Fitting a Helical Minibinder to a DUF2019 Domain

The binding site on this DUF2019 domain-containing protein posed a problem of mixed chemistry. Its helices and loops presented aromatic and aliphatic side chains among hydroxyl groups, amides and charges of both signs, so a binder had to cover nonpolar surface while accommodating the polar groups beside it. The designs compared here were variants of a 64-residue minibinder. None was made or assayed, and all structures and binding effects were predicted by computation.

Target sequence: MNPRIKEIWMESLKKIETAYRKFEEAAIKHAEATETGNYTQANKSYQVIAKSARYLKETNSIKQLSKLLDSESVGVRIWAATYLLPIFERNAMQILQSIASGNNIHSLTAKMTIDEWEKGTLIL

Starting binder sequence: EEEEVEAEDAANGGRLSWRRLLMLELIILKALIEASGGKTTPEANIKNVKEAREIMEKLKKRFQ

Folding the sequences together gives this model.
Amino acid sequence: MNPRIKEIWMESLKKIETAYRKFEEAAIKHAEATETGNYTQANKSYQVIAKSARYLKETNSIKQLSKLLDSESVGVRIWAATYLLPIFERNAMQILQSIASGNNIHSLTAKMTIDEWEKGTLIL
Amino acid sequence: EEEEVEAEDAANGGRLSWRRLLMLELIILKALIEASGGKTTPEANIKNVKEAREIMEKLKKRFQ
Repeated sequence: MNPRIKEIWMESLKKIETAYRKFEEAAIKHAEATETGNYTQANKSYQVIAKSARYLKETNSIKQLSKLLDSESVGVRIWAATYLLPIFERNAMQILQSIASGNNIHSLTAKMTIDEWEKGTLIL
Repeated sequence: EEEEVEAEDAANGGRLSWRRLLMLELIILKALIEASGGKTTPEANIKNVKEAREIMEKLKKRFQ
């Protein structure tokens, strides 16, 4: 393999891994902020989630979020499932519906996301 | 990011986008938590979630 091509490829893999970790970290923080009504911090976390997801989509790596569907963090499960809806709809919907069936703060987000997806108005 | 939100609003014909609904949900939850004295006990959360859900449904009906 050409050394310059190998370097470019390895740098791309590092950026993908960075986006994946930032997505996970921001999803945890988003859930924590939501639980206390800290909408300023939740919106900051949302921006990082959306930016990280956009990069994973652009690099054809969004399916890596599948590893996060069984996370212990409800925030990670919600956000990973949300961005996987276009490619792994059945699995993603099952996660979101399970969360939406509850009566906690996170069930509101899951239900709203399901409703928008079913109406075809969820823009990711 | 602000440009993206404005473009989404124009495309929706004035209806509330999912992104705006997420923001409104958080603002409503904060207001309800504050009205409960800042309490996030299981009992307070159940009440606040029920009230927030009702408010969000009304907003969605008004702006669809």

In the starting model, the binder's second helix supplied most of the interface. Its Trp18 lay among target Trp79, Thr82, Glu116, Leu122 and Leu124 and formed a hydrogen bond to target Thr113, while its Glu25 hydrogen-bonded to target Thr109. The third helix ran alongside the target from Asn104 to Lys119. Each design was built from the best one so far, called the current lead, and compared with it.

The first design, K60E, had a lower predicted affinity than the starting binder. Lys60, on the third helix, had formed a salt bridge with target Asp115, although it also lay near the like charge of target Lys119. The variant could not be placed reliably on the target, but the outcome suggested that pairing with the aspartate mattered more than relieving repulsion from the lysine.

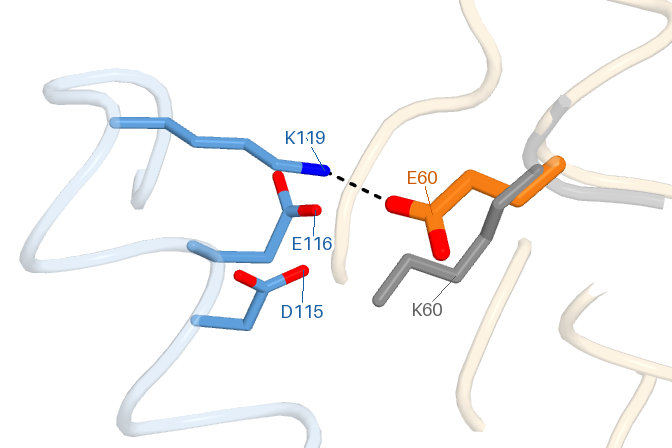
K60E is shown beside target Asp115, Glu116 and Lys119, with the old side chain in gray, the new one in orange and target residues in blue. These views use one predicted model apiece and draw its polar contacts as dashes; the discussion ignores those that don't recur across predictions.

I46A+R53E looked like an improvement in the prediction and became the current lead. On the third helix, Arg53 had rested against target Leu108; glutamate kept that contact and added a salt bridge to target Lys111. Position 46 only grazed target Asn103 as either isoleucine or alanine. Elsewhere, binder Glu25 gained contact with target Ile105, and binder Glu57 was no longer close to the like charge of target Asp115. Better charge matching was a plausible explanation, though neither replacement was examined alone.

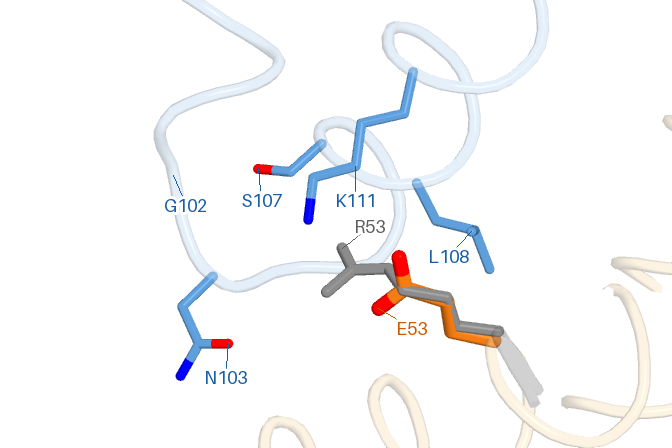
R53E is shown with target Asn103, Ser107, Leu108 and Lys111.

Next came L22A+M56Y, which greatly weakened modelled binding. Leu22 on the second helix had packed against target Met112, which Met56 on the third helix only brushed. The variant had no dependable bound structure. Removing nonpolar bulk at one position or crowding the other with a ring could each have been responsible.

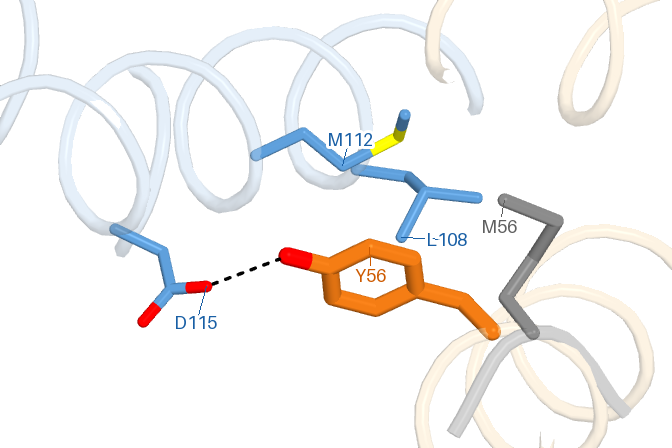
M56Y is shown with target Leu108, Met112 and Asp115.

The computed affinity of V49L was lower than that of the current lead. Val49, on the third helix, had sat against target Asn104 and Ile105, whereas leucine met Asn103, Asn104 and Leu108. Binder Glu25 also lost touch with target Ile105, and a salt bridge from binder Arg15 to target Glu116 disappeared. The longer side chain seemed to disturb the fit beyond its own position.

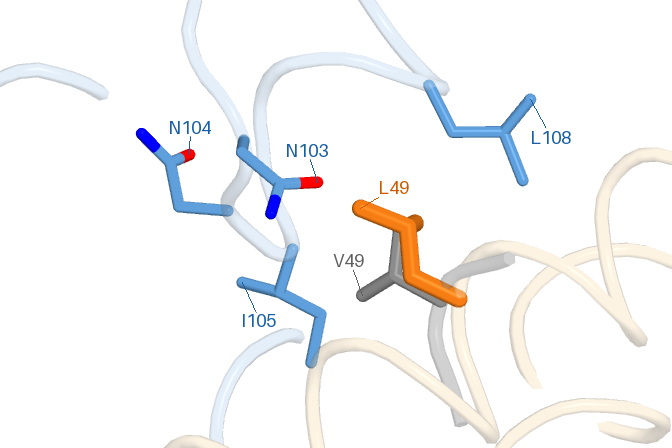
V49L is shown with target Asn103, Asn104, Ile105 and Leu108.

A46H looked like a step backward in the model. Histidine settled against target Asn103, which alanine had scarcely reached, but the bridge between binder Arg15 and target Glu116 was again lost. The added local contact apparently did not repay the cost elsewhere.

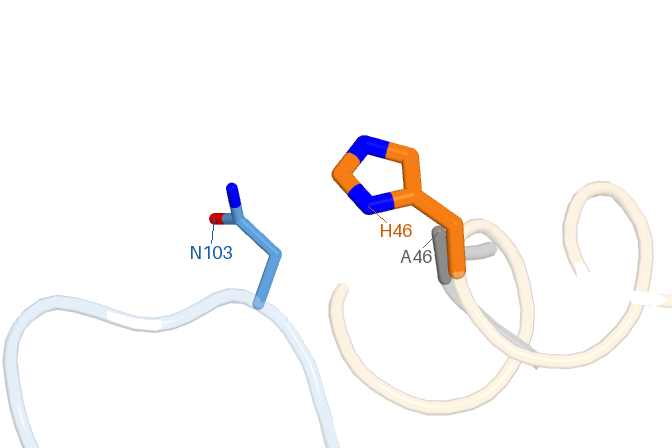
A46H is shown beside target Asn103.

The following design, E1D+E53W, worsened predicted binding. The binder's first residue, in a loop, merely traded a glancing contact with target Asn43 for one with Gln47. Trp53 lay against target Lys111 but gave up the salt bridge and the contact with target Leu108. Those losses were the likelier cause, although the paired replacements left this unproven.

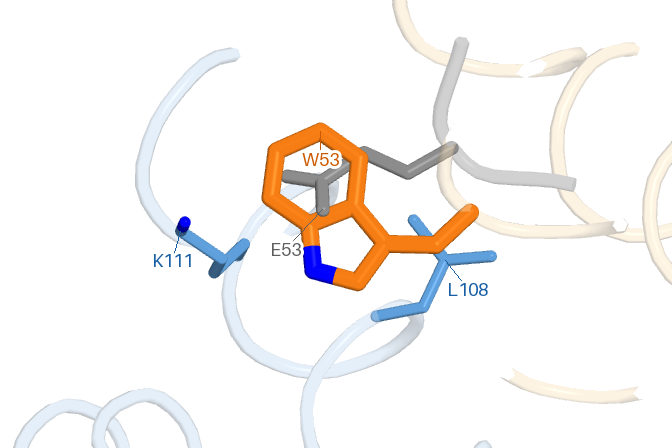
E53W is shown with target Leu108 and Lys111.

For L21N, the expected affinity fell below that of the current lead. This second-helix position touched target Met112 before and after, but an amide is a poorer partner for methionine than a hydrocarbon is, which may explain the decline. Binder Arg15 also lost its salt bridge, and binder Glu25 its packing against target Thr109. New contacts from binder Met23 to target Asn43 and from binder Lys30 to target Tyr39 evidently did not compensate.

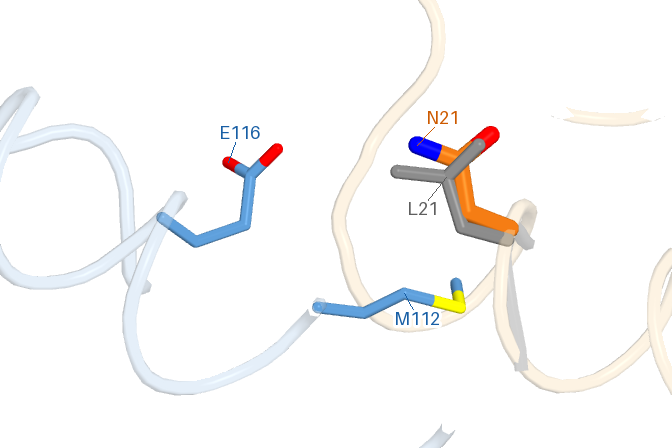
L21N is shown with target Met112 and Glu116.

L26T emerged as a predicted improvement and was carried forward. Leu26, on the second helix, had contacted target Thr34 and Tyr39; threonine kept Tyr39 and met the target's loop at Gly37 instead. A smaller, partly polar side chain may have suited the exposed backbone around the glycine, although no new hydrogen bond appeared.

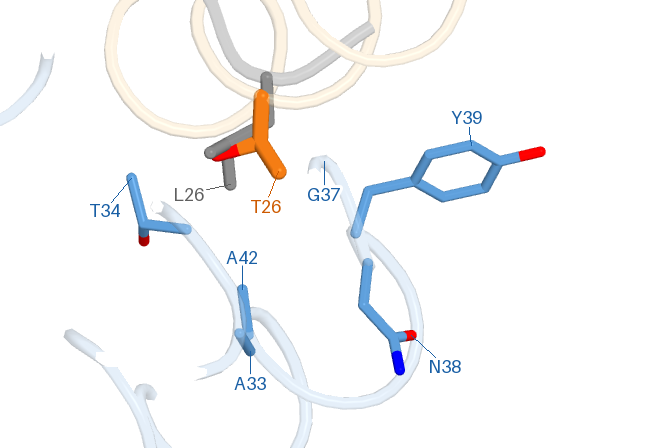
L26T is shown with target Thr34, Gly37, Asn38 and Tyr39.

Then came L22A alone, which sharply reduced computed binding and left the binder's placement uncertain. In the current lead, Leu22 rested on target Trp79, a ring that alanine's methyl group was probably too short to reach. This replacement was therefore enough to cause a large loss without any change at binder position 56.

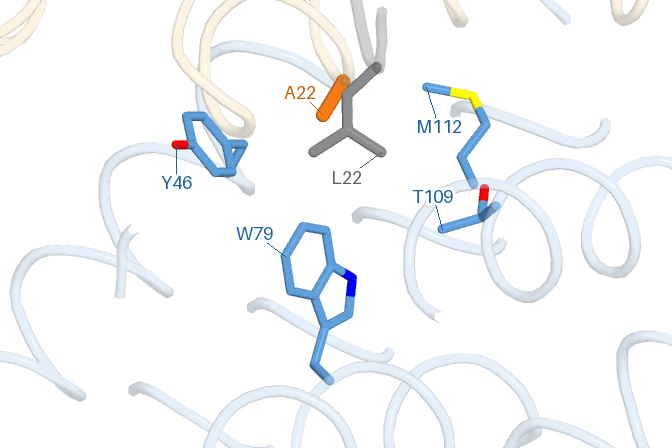
L22A is shown with target Tyr46, Trp79, Thr109 and Met112.

The predicted affinity of M23H was about the same as that of the current lead, which was retained. Met23, on the second helix, had skimmed target Asn43, while histidine leaned against target Tyr39. The new contact with an aromatic ring brought no evident benefit.

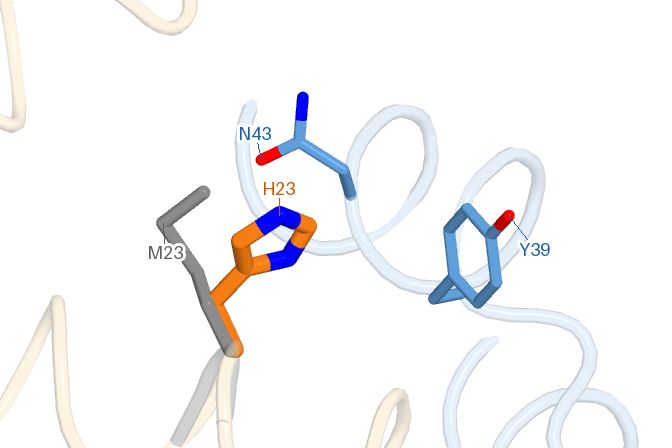
M23H is shown with target Tyr39 and Asn43.

K30R looked like an even exchange in the model and was not kept. From the second helix, both lysine and arginine lay against target Gly37 and Tyr39. Neither formed a salt bridge with the target, so the two long, basic side chains probably served as equivalent packing surfaces.

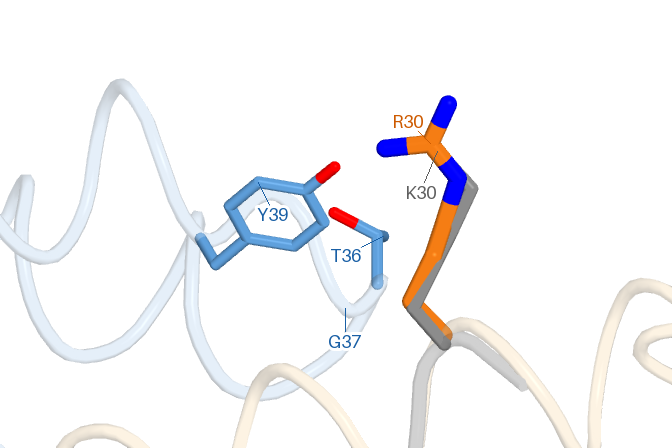
K30R is shown with target Thr36, Gly37 and Tyr39.

The next replacement, E25D, severely impaired predicted binding. Glu25 had hydrogen-bonded to both the backbone and the side chain of target Thr109, while fitting among target Ile105, Leu108 and Met112. No trustworthy complex was obtained with aspartate. Because it carries the same charge on a chain shorter by one methylene, the result pointed to a requirement for reach.

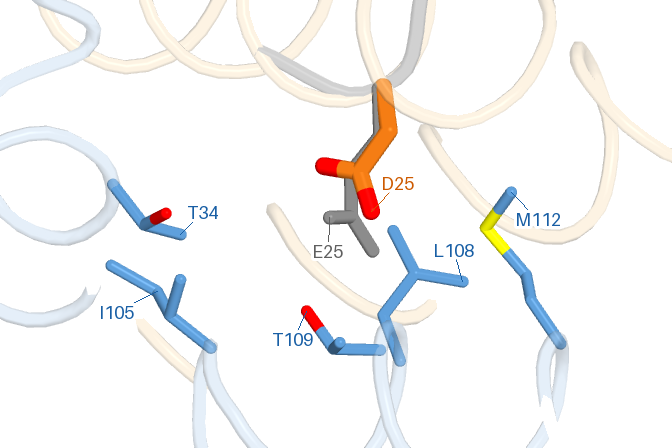
E25D is shown with target Ile105, Leu108, Thr109 and Met112.

With E25Q, modelled affinity was essentially unchanged, and glutamate stayed. Glutamine preserved the hydrogen bonds to target Thr109 and the packing against target Ile105 and Met112, though it no longer packed against Leu108 or Thr109. Read beside the aspartate variant, this implied that length and hydrogen bonding mattered more here than negative charge.

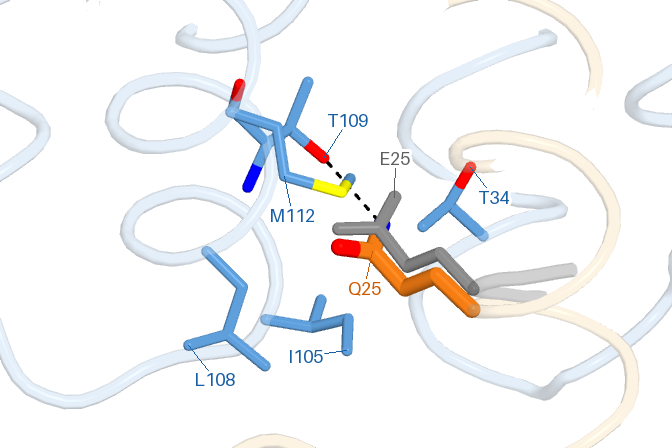
E25Q is shown with target Ile105, Leu108, Thr109 and Met112.

L29Y registered as a step forward in the calculation and joined the current lead. Leu29, on the second helix, had touched only target Ile105. Tyrosine retained that contact, reached target Thr34 and formed a hydrogen bond to the backbone of Ile105. A ring tipped with a hydroxyl plausibly suited a patch where nonpolar surface adjoined polar backbone. Binder Leu21 also gained contact with target Glu116.

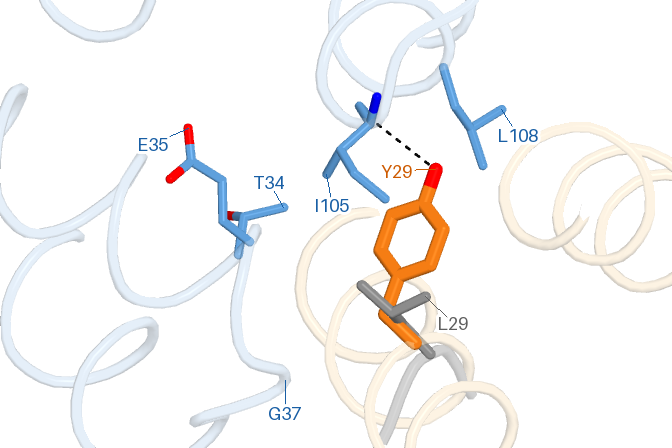
L29Y is shown with target Thr34, Glu35, Gly37, Ile105 and Leu108.

There followed L21W+I33T, which diminished expected binding. Despite its size, Trp21 kept only target Met112 and lost Glu116. Farther along the second helix, Thr33 did not maintain the contact that isoleucine had made with target Thr36, and binder Lys30 parted from target Tyr39. Both replaced positions lost packing, so the blame could not be assigned to either.

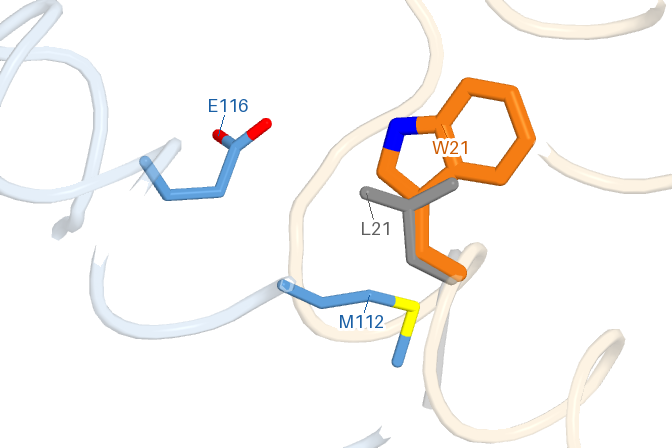
L21W is shown with target Met112 and Glu116.

The computed affinity of E1L roughly matched that of the current lead, which remained in place. Binder Glu1 had made only marginal contact with target Asn43 and Gln47, and leucine just brushed Gln47. A nonpolar side chain seemingly found little to bury at this terminus.

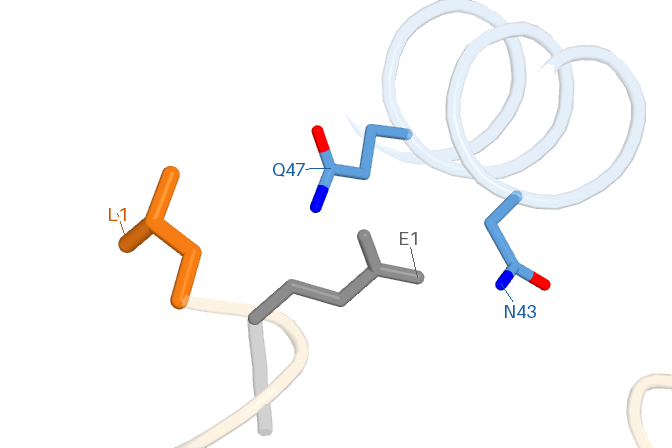
E1L is shown with target Asn43 and Gln47.

E1S looked neutral in the prediction and was not adopted. Serine exchanged glutamate's faint contacts for an equally faint one with target Gln47. The similar behavior of acidic, nonpolar and small polar residues suggested that this position contributed little.

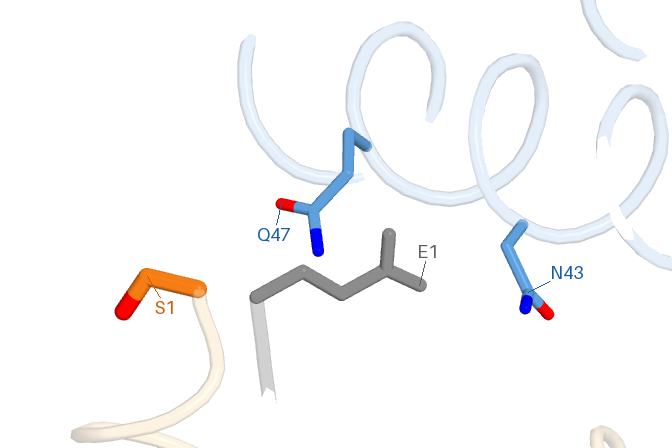
E1S is shown with target Asn43 and Gln47.

Next was E1H+M56I, which strengthened predicted binding and became the current lead. His1 made no persistent contact with the target, whereas glutamate had grazed target Asn43 and Gln47. Ile56 packed against target Met112, as Met56 had by then come to do. The branched, less flexible isoleucine might have offered a firmer surface, but the contacts did not explain the gain, and neither replacement was isolated.

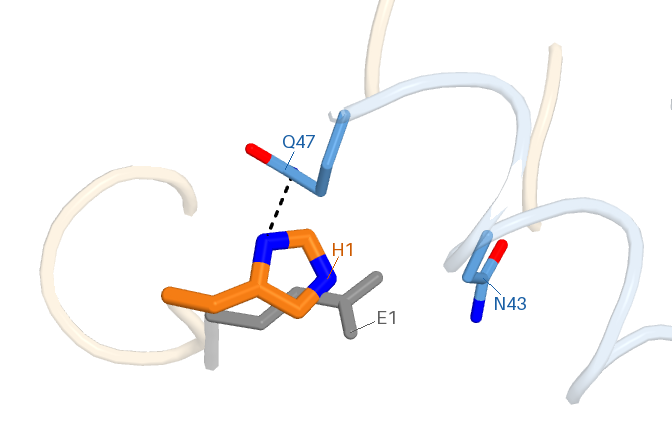
E1H is shown with target Asn43 and Gln47.

For M23L, the modelled affinity was about level with that of the current lead, so methionine stayed. Leucine gave up the slight contact with target Asn43 and found no lasting substitute. Together with the histidine variant, this suggested that binder position 23 was peripheral.

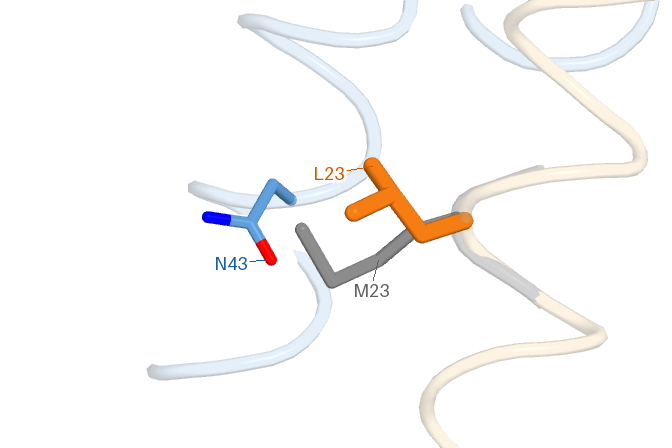
M23L is shown beside target Asn43.

The best design overall was thus E1H+L26T+L29Y+I46A+R53E+M56I. It ranked far above the starting binder in the predictions, and its interface was modelled with confidence.

Final binder sequence: HEEEVEAEDAANGGRLSWRRLLMLETIIYKALIEASGGKTTPEANAKNVKEAEEIIEKLKKRFQ

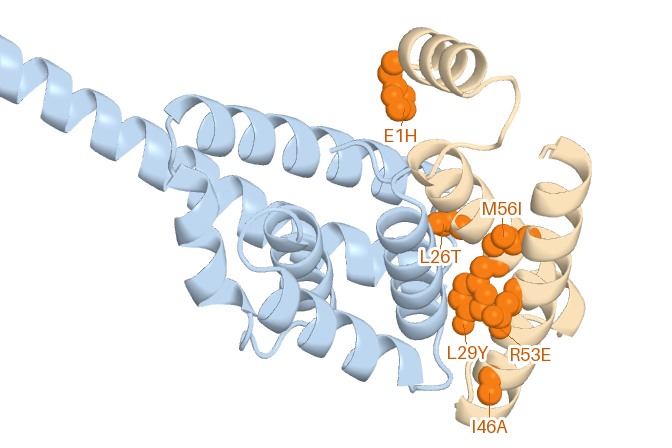
The whole final complex is shown with the target in pale blue, the binder in pale orange and the side chains that differ from the start as orange spheres.

The predictions favored a binder whose second helix carried the interface. Trp18 occupied a broad site around target Trp79 and Thr113, although it was never varied. Position 22 called for nonpolar bulk such as leucine, and position 25 for a glutamate or glutamine long enough to hydrogen-bond to target Thr109. Leucine was preferred at 21, the smaller threonine at 26 and tyrosine at 29. In the final model that tyrosine lay against target Glu35 and Ile105 without its earlier hydrogen bond, so its advantage may have rested on packing. On the third helix, the favored arrangement placed Val49 against target Asn104 and Ile105, Ile56 against target Met112, an acid at 53 opposite target Lys111, and a base at 60 opposite target Asp115.

Binder positions 1, 23 and 30 tolerated the single replacements tried. The predictions weighed most heavily against shortening the side chain at 22 or 25, and also against reversing the charge at 60, placing asparagine at 21, or adding bulk with histidine at 46 or leucine at 49.